# Minibinder design against mannose-6-phosphate isomerase

The target is mannose-6-phosphate isomerase from Actinomycetes.

Target sequence: MARPDTPVNLSEKLAGIEDHWSPRTVMEVNGLELKVSKFKGEFVWHSHAEGDEMFLVLRGELTIELRDRESVRLGPGEMFVVPRGVEHRPVTPEGCDVVLLDPEGALNTGEVEDSELRREAEWA

Starting binder: SPDAEWAIQVLDKANQAARQLIRMLRKQLRQLGKDDKKPKKELRQMIKILRQAQKNIRAQRAIYMALA

The two are predicted to dock like this:
Amino acid sequence: MARPDTPVNLSEKLAGIEDHWSPRTVMEVNGLELKVSKFKGEFVWHSHAEGDEMFLVLRGELTIELRDRESVRLGPGEMFVVPRGVEHRPVTPEGCDVVLLDPEGALNTGEVEDSELRREAEWA
Amino acid sequence: SPDAEWAIQVLDKANQAARQLIRMLRKQLRQLGKDDKKPKKELRQMIKILRQAQKNIRAQRAIYMALA
């Protein structure tokens, strides 16, 4: 894991993000990546075969649609873990700031490889 | 019931993720110096948010355990 040259500040990292659905890695430990992102609108239905994905909302509201299950609504300070292999779609018409905890190397569209929203997370 | 079993499973995963993240944040907090007051304050606030989330998760889990 590369040592950052400056101390980690999630608020500053989020303030530097102007695009949506483009997560930034802020920390990597024990095969997991901690990321921050801004969401707005609707993402694509996708899953991650390699591991679970945590969502923690810091600002705004996020709905996580789940295949064949009741959606989960998260407000500030609330979190949910989508188990590996479970198809889901994040939805937030008004936008939100989120913290993600993903397996190392996970891409935002997971098992969906041909989406224009697909991004490799950059270090913030 | 299957719905209760699902709820307990995802609540347990959320609690485990919170524990892992708290460990990661505490490690970062220990690596900061006395002049890093702003990033220390943010890390401590995030840990507080995660601990409150764990309390809520445990309360919800207890409800579903009673239904199972």
């Amino acid at each position: 894991m590369a040592r950052p040259d400056t101390p980690v500040n999630l608020s500053e990292k989020l303030a530097g993000i102007e695009d949506h659905w483009s997560p930034r890695t802020v920390m990597e430990v024990n095969g997991l990546e901690l990321k921050v992102s801004k969401f707005k609108g609707e993402f694509v239905w996708h899953s991650h075969a390699e591991g679970d994905e945590m969502f923690l909302v810091l600002r705004g509201e996020l709905t996580i649609e789940l295949r064949d299950r009741e959606s989960v609504r998260l407000g500030p300070g609330e979190m949910f873990v989508v188990p590996r292999g479970v198809e889901h779609r994040p939805v937030t018409p008004e936008g939100c700031d989120v913290v993600l905890l993903d397996p190392e190397g996970a891409l935002n569209t997971g098992e969906v490889e041909d989406s224009e929203l697909r991004r490799e997370a950059e270090w913030a | 019931s299957p719905d209760a079993e699902w709820a307990i499973q995802v609540l347990d995963k959320a609690n485990q993720a919170a524990r892992q993240l708290i460990r990661m944040l505490r490690k970062q907090l220990r690596q900061l110096g006395k002049d890093d007051k702003k990033p220390k304050k943010e890390l401590r606030q995030m840990i507080k948010i995660l601990r409150q989330a764990q309390k809520n998760i445990r309360a919800q889990r207890a409800i579903y355990m009673a239904l199972a």

The structures and binding effects described here, however plausible, are computed rather than measured.

Trial 1. The binder bearing W6->F/D36->E is predicted to engage the target far less tightly than the baseline, the starting design, does. In the baseline, W6 on the binder's first helix lies against target R69, P83 and V86, while the binder's loop residue D36 makes no lasting contact. The variant cannot be placed reliably on the target. The smaller ring may cover that patch poorly, though neither substitution is tested alone.

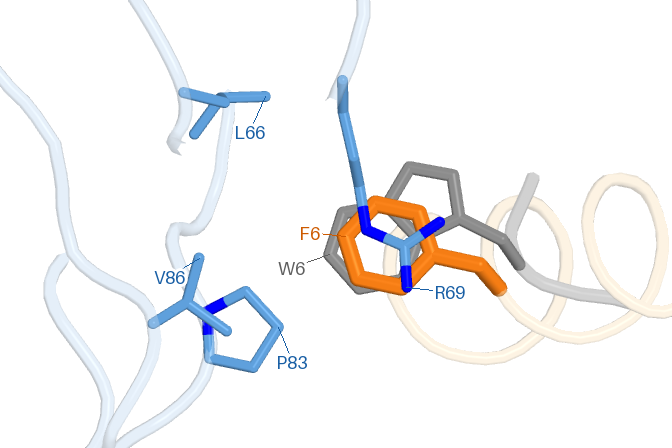
W6->F near target L66, R69, P83 and V86, with the old side chain in gray, the new one in orange and target residues in blue. Here and below, any dashes link polar atoms that lie close in one sampled model; the text follows the consensus of the predictions, so the two can differ.

Trial 2. The binder is altered by V10->E/A17->D, and its predicted grip is thereby greatly loosened. Both positions are on the first helix, where V10 rests on target F80 and P83, and A17 on target M54. No dependable model of the complex emerges. Burying a carboxylate against nonpolar side chains is costly, so either substitution, or both, could be responsible.

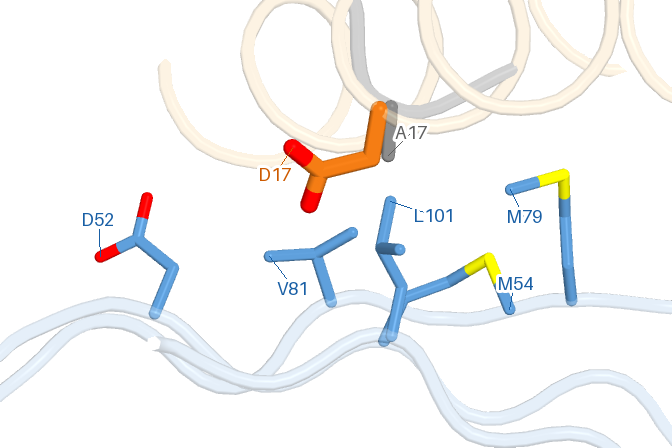
A17->D, overlaid on the earlier design's pose, with target D52, M54, M79, V81 and L101.

Trial 3. The modelled grip of the A17->S/K38->D variant loosens sharply. Serine brings a hydroxyl to the binder's nonpolar contact with target M54. On the second helix, aspartate puts a like charge where binder K38 forms a salt bridge with target E12. Both changes are plausibly unfavorable, but their effects cannot be separated, and the variant's position on the target is uncertain.

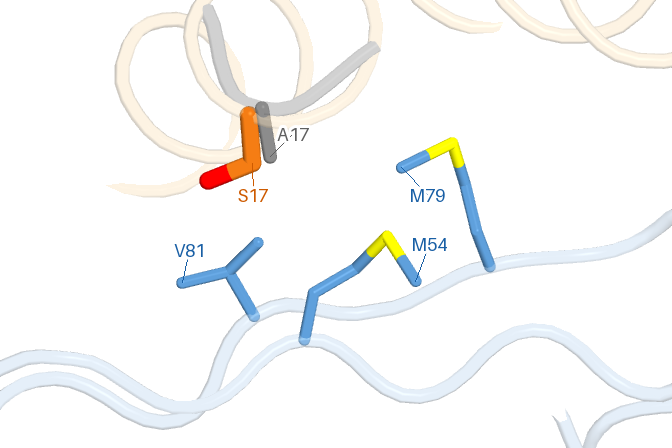
A17->S, overlaid on the earlier design's pose, with target M54, M79 and V81.

Trial 4. Predicted affinity following E42->V falls far below the baseline. Binder E42, on the second helix, lies along target N9 and L10 and hydrogen bonds to the backbone of target L10 and S11. A valine side chain cannot make those bonds and is less suited to a helix. Either drawback may explain why no convincing binding mode is found.

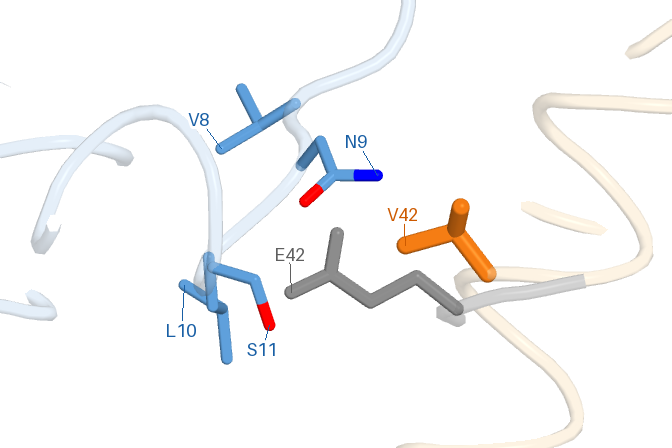
E42->V beside target V8, N9, L10 and S11.

Trial 5. L50->I yields a binder predicted to be much looser. Binder L50, on the second helix, only grazes target L56 and M79, and isoleucine keeps just the faint contact with L56. So small a difference hardly explains the result. Branching next to the backbone may disturb the helix or the binder's own packing.

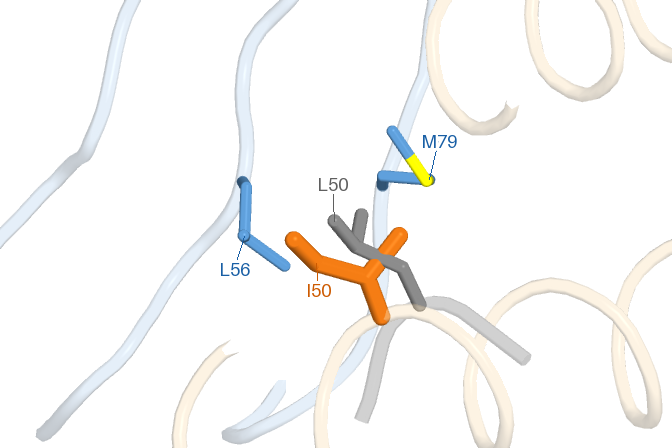
L50->I with target L56 and M79.

Trial 6. The binder bearing I57->F is expected to engage the target less tightly than the baseline does. This second-helix position sits against target M79 both before and after, so the contacts alone do not account for the loss. The rigid ring gains no new partner and may fit the methionine less comfortably than isoleucine does.

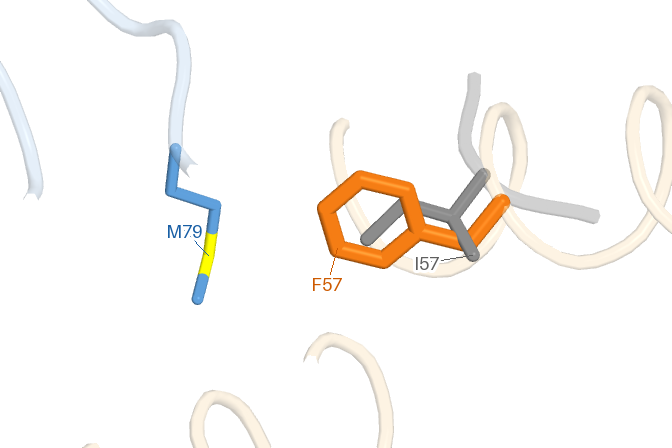
I57->F next to target M79.

Trial 7. The binder is altered by A17->V, and its computed hold is thereby greatly weakened. Valine keeps the side chain facing target M54 nonpolar, yet the variant has no well-defined placement. Because this substitution stands alone, it suggests that the space admits little more than a methyl group, although valine's weaker preference for helices could also contribute.

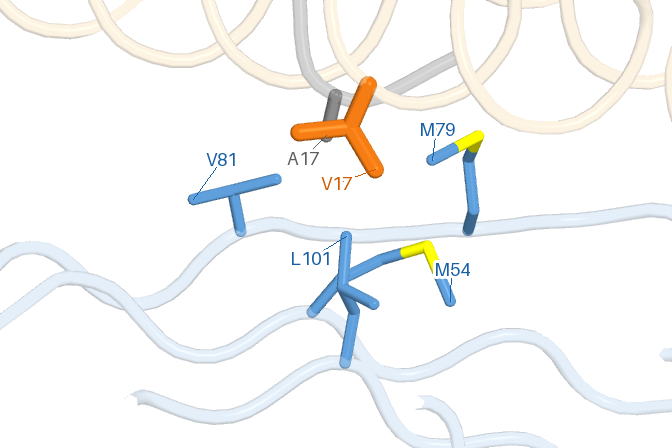
A17->V among target M54, M79, V81 and L101.

Trial 8. The predicted grip of the W6->P/I57->W variant loosens drastically. Proline removes the large ring that covers target R69, P83 and V86, and it can distort the binder's first helix. Tryptophan adds still more bulk at the target M79 contact where phenylalanine is already unfavorable. The complex is not modelled with confidence, and either substitution might be the cause.

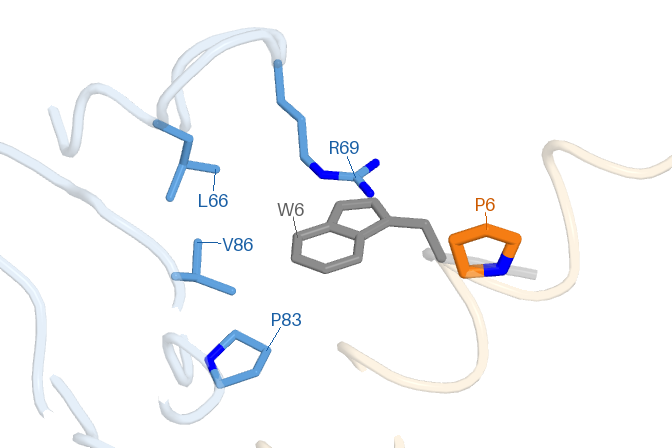
W6->P, overlaid on the earlier design's pose, with target L66, R69, P83 and V86.

Trial 9. Modelled affinity following A17->L drops steeply from the baseline, and no reliable arrangement of the two proteins is found. Leucine is nonpolar and favors helices, so its sharing valine's outcome points to size as the problem. Binder A17 probably lets the first helix lie close over target M54, where a larger side chain would prop it away.

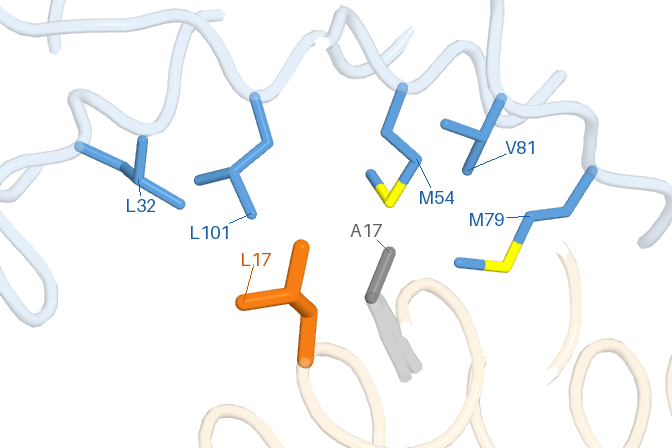
A17->L among target L32, M54, M79, V81 and L101.

Trial 10. K13->L/N56->R yields a binder predicted to be tighter. On the first helix, leucine gives up the salt bridge from binder K13 to target D52 but still lies against target D52, V81 and P83, a partly nonpolar patch that may suit it. On the second helix, N56 has no consistent partner, whereas the longer R56 hydrogen bonds to the backbone of target G77. Binder Q28 also picks up a contact with target V8. The gain cannot be assigned to either substitution, and both enter the baseline.

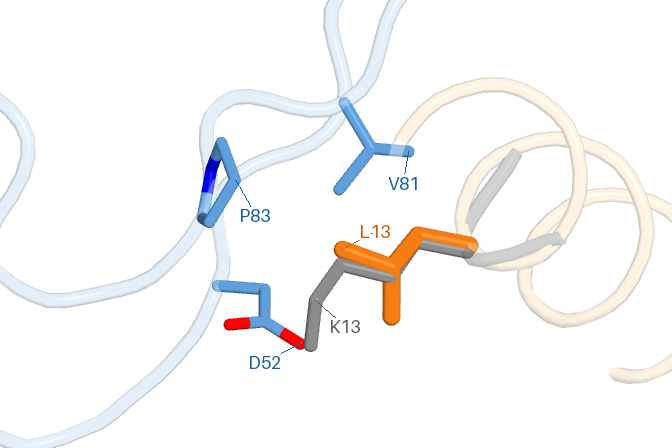
K13->L with target D52, V81 and P83.

Trial 11. The binder bearing V10->S is predicted to engage the target far less tightly than the new baseline does. Serine is smaller and more polar than the valine that meets target F80 and P83, and the model no longer settles on a trustworthy pose. Together with the earlier variant carrying glutamate here, this suggests that binder position 10 needs a nonpolar side chain.

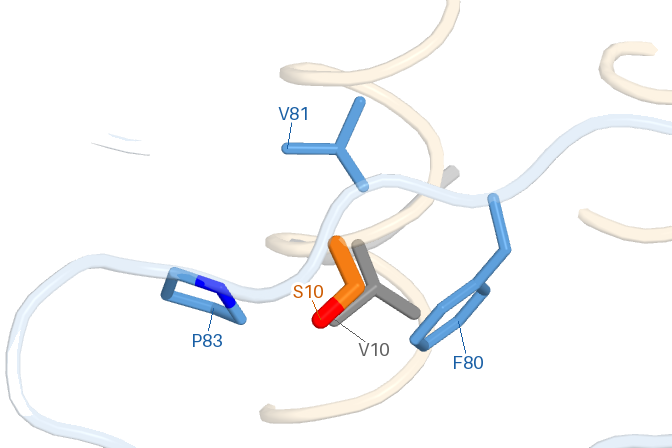
V10->S with target F80, V81 and P83.

Trial 12. The binder is altered by K41->Q, and its predicted grip stays about as it was. Neither side chain at this second-helix position makes a persistent contact with the target, which probably explains why removing the charge matters so little. The baseline keeps K41.

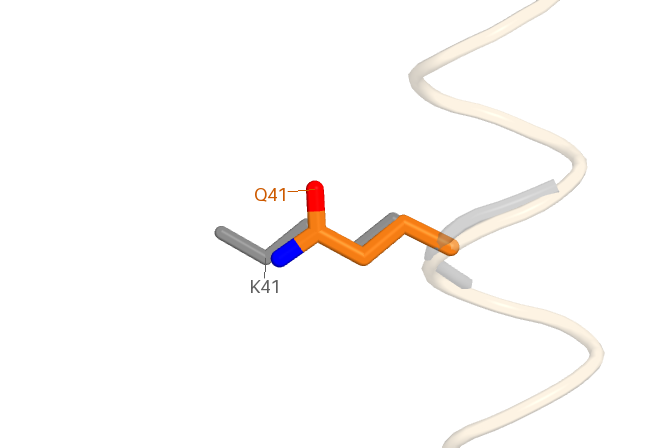
K41->Q, with no target residue near enough to be drawn.

Trial 13. The computed grip of the P39->Q variant neither tightens nor loosens appreciably. Binder P39, early in the second helix, rests on target P7, while glutamine only brushes target N9. The proline contact therefore appears dispensable, but the exchange offers no clear benefit and is not kept.

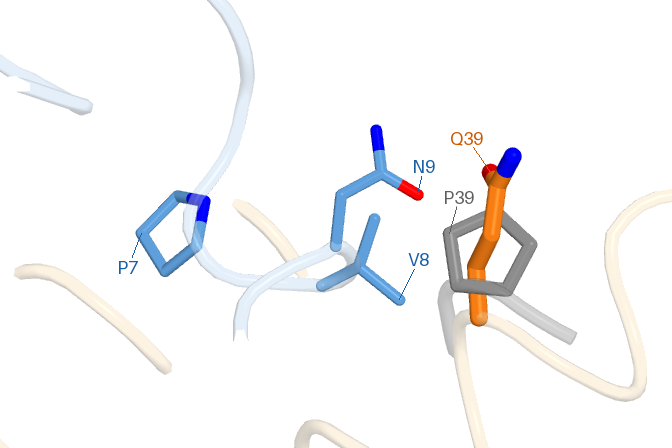
P39->Q near target P7, V8 and N9.

Trial 14. Predicted affinity following L25->F rises above the baseline. Binder L25, on the first helix, scarcely reaches target M27, whereas phenylalanine settles against target L34. Contacts also appear from binder A14 to target M79 and from binder L21 to target L101. The ring likely fills spare room on this hydrophobic surface and helps seat the helix. F25 joins L13 and R56 in the baseline.

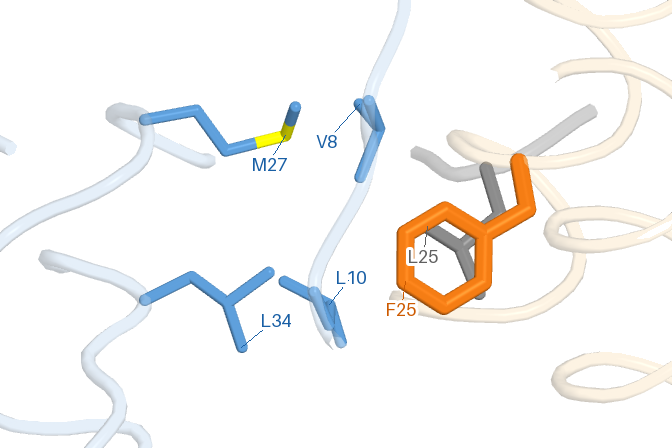
L25->F with target V8, L10, M27 and L34.

Trial 15. L13->Y yields a binder modelled as far looser. Binder L13 fits against target D52, V81 and P83, but with tyrosine the docking becomes uncertain. Lysine and leucine are both accommodated here, so the broad, rigid ring may be too bulky for the site.

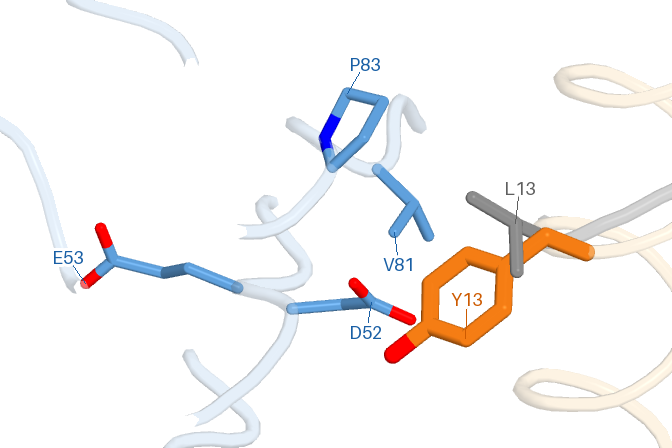
L13->Y, overlaid on the earlier design's pose, with target D52, E53, V81 and P83.

Trial 16. The binder bearing L13->I is expected to engage the target much less tightly than the baseline does. Isoleucine matches leucine in size and hydrophobicity, yet gives no credible pose. Shape therefore seems to matter against target D52, V81 and P83. Lysine and leucine are both unbranched at the first side-chain carbon, and isoleucine's branch there may crowd the contact or strain the helix.

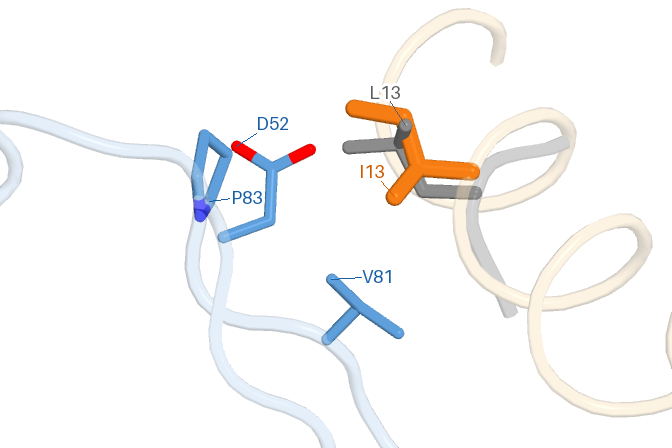
L13->I with target D52, V81 and P83.

Trial 17. The binder is altered by L21->A, and its predicted grip is thereby severely loosened. Binder L21 spans target L34, M54 and L101 from the first helix, and the alanine variant cannot be positioned with confidence. A methyl group probably leaves this hydrophobic hollow unfilled. Unlike position 17, one helical turn away, this site appears to need bulk.

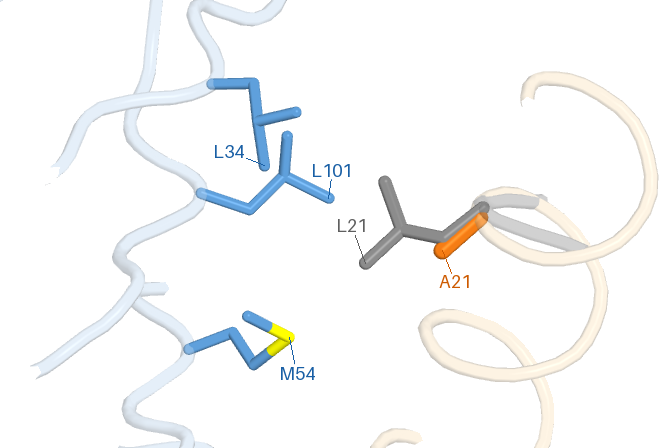
L21->A, overlaid on the earlier design's pose, with target L34, M54 and L101.

The best design overall comes from trial 14 and carries K13->L/L25->F/N56->R. It is predicted to bind far better than the starting design, and its interface is modelled with confidence.

Final binder: SPDAEWAIQVLDLANQAARQLIRMFRKQLRQLGKDDKKPKKELRQMIKILRQAQKRIRAQRAIYMALA

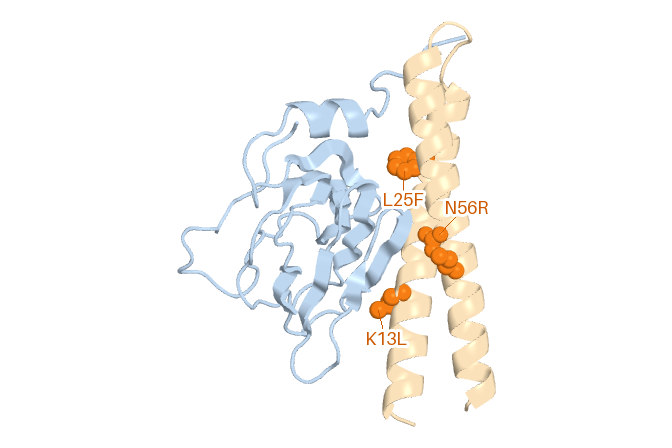
The final complex, with the target in pale blue, the binder in pale orange and side chains that differ from the start as orange spheres.

The predictions favor a first helix whose nonpolar side chains closely match the target's hydrophobic strands. They favor binder V10 against target F80 and P83, leucine at binder position 13 against target D52, V81 and P83, and a small A17 over target M54. Farther along, they favor the larger binder L21 across target L34, M54 and L101, and an aromatic F25 on target L34. Binder W6 covers target R69, P83 and V86 and seems worth keeping, although it is never replaced alone.

On the binder's second helix, the predictions favor retaining L50, the aliphatic I57 on target M79, and E42 beside target N9, even though E42's backbone hydrogen bonds are not seen in the final model. Binder R56 reaches the backbone of target G77, but its benefit is established only jointly with L13. Binder positions 39 and 41 each tolerate glutamine. The predictions disfavor a polar residue at binder position 10, added bulk at 17, lost bulk at 21, aromatic rings at 13 or 57, and branching next to the backbone at 13, 42 or 50.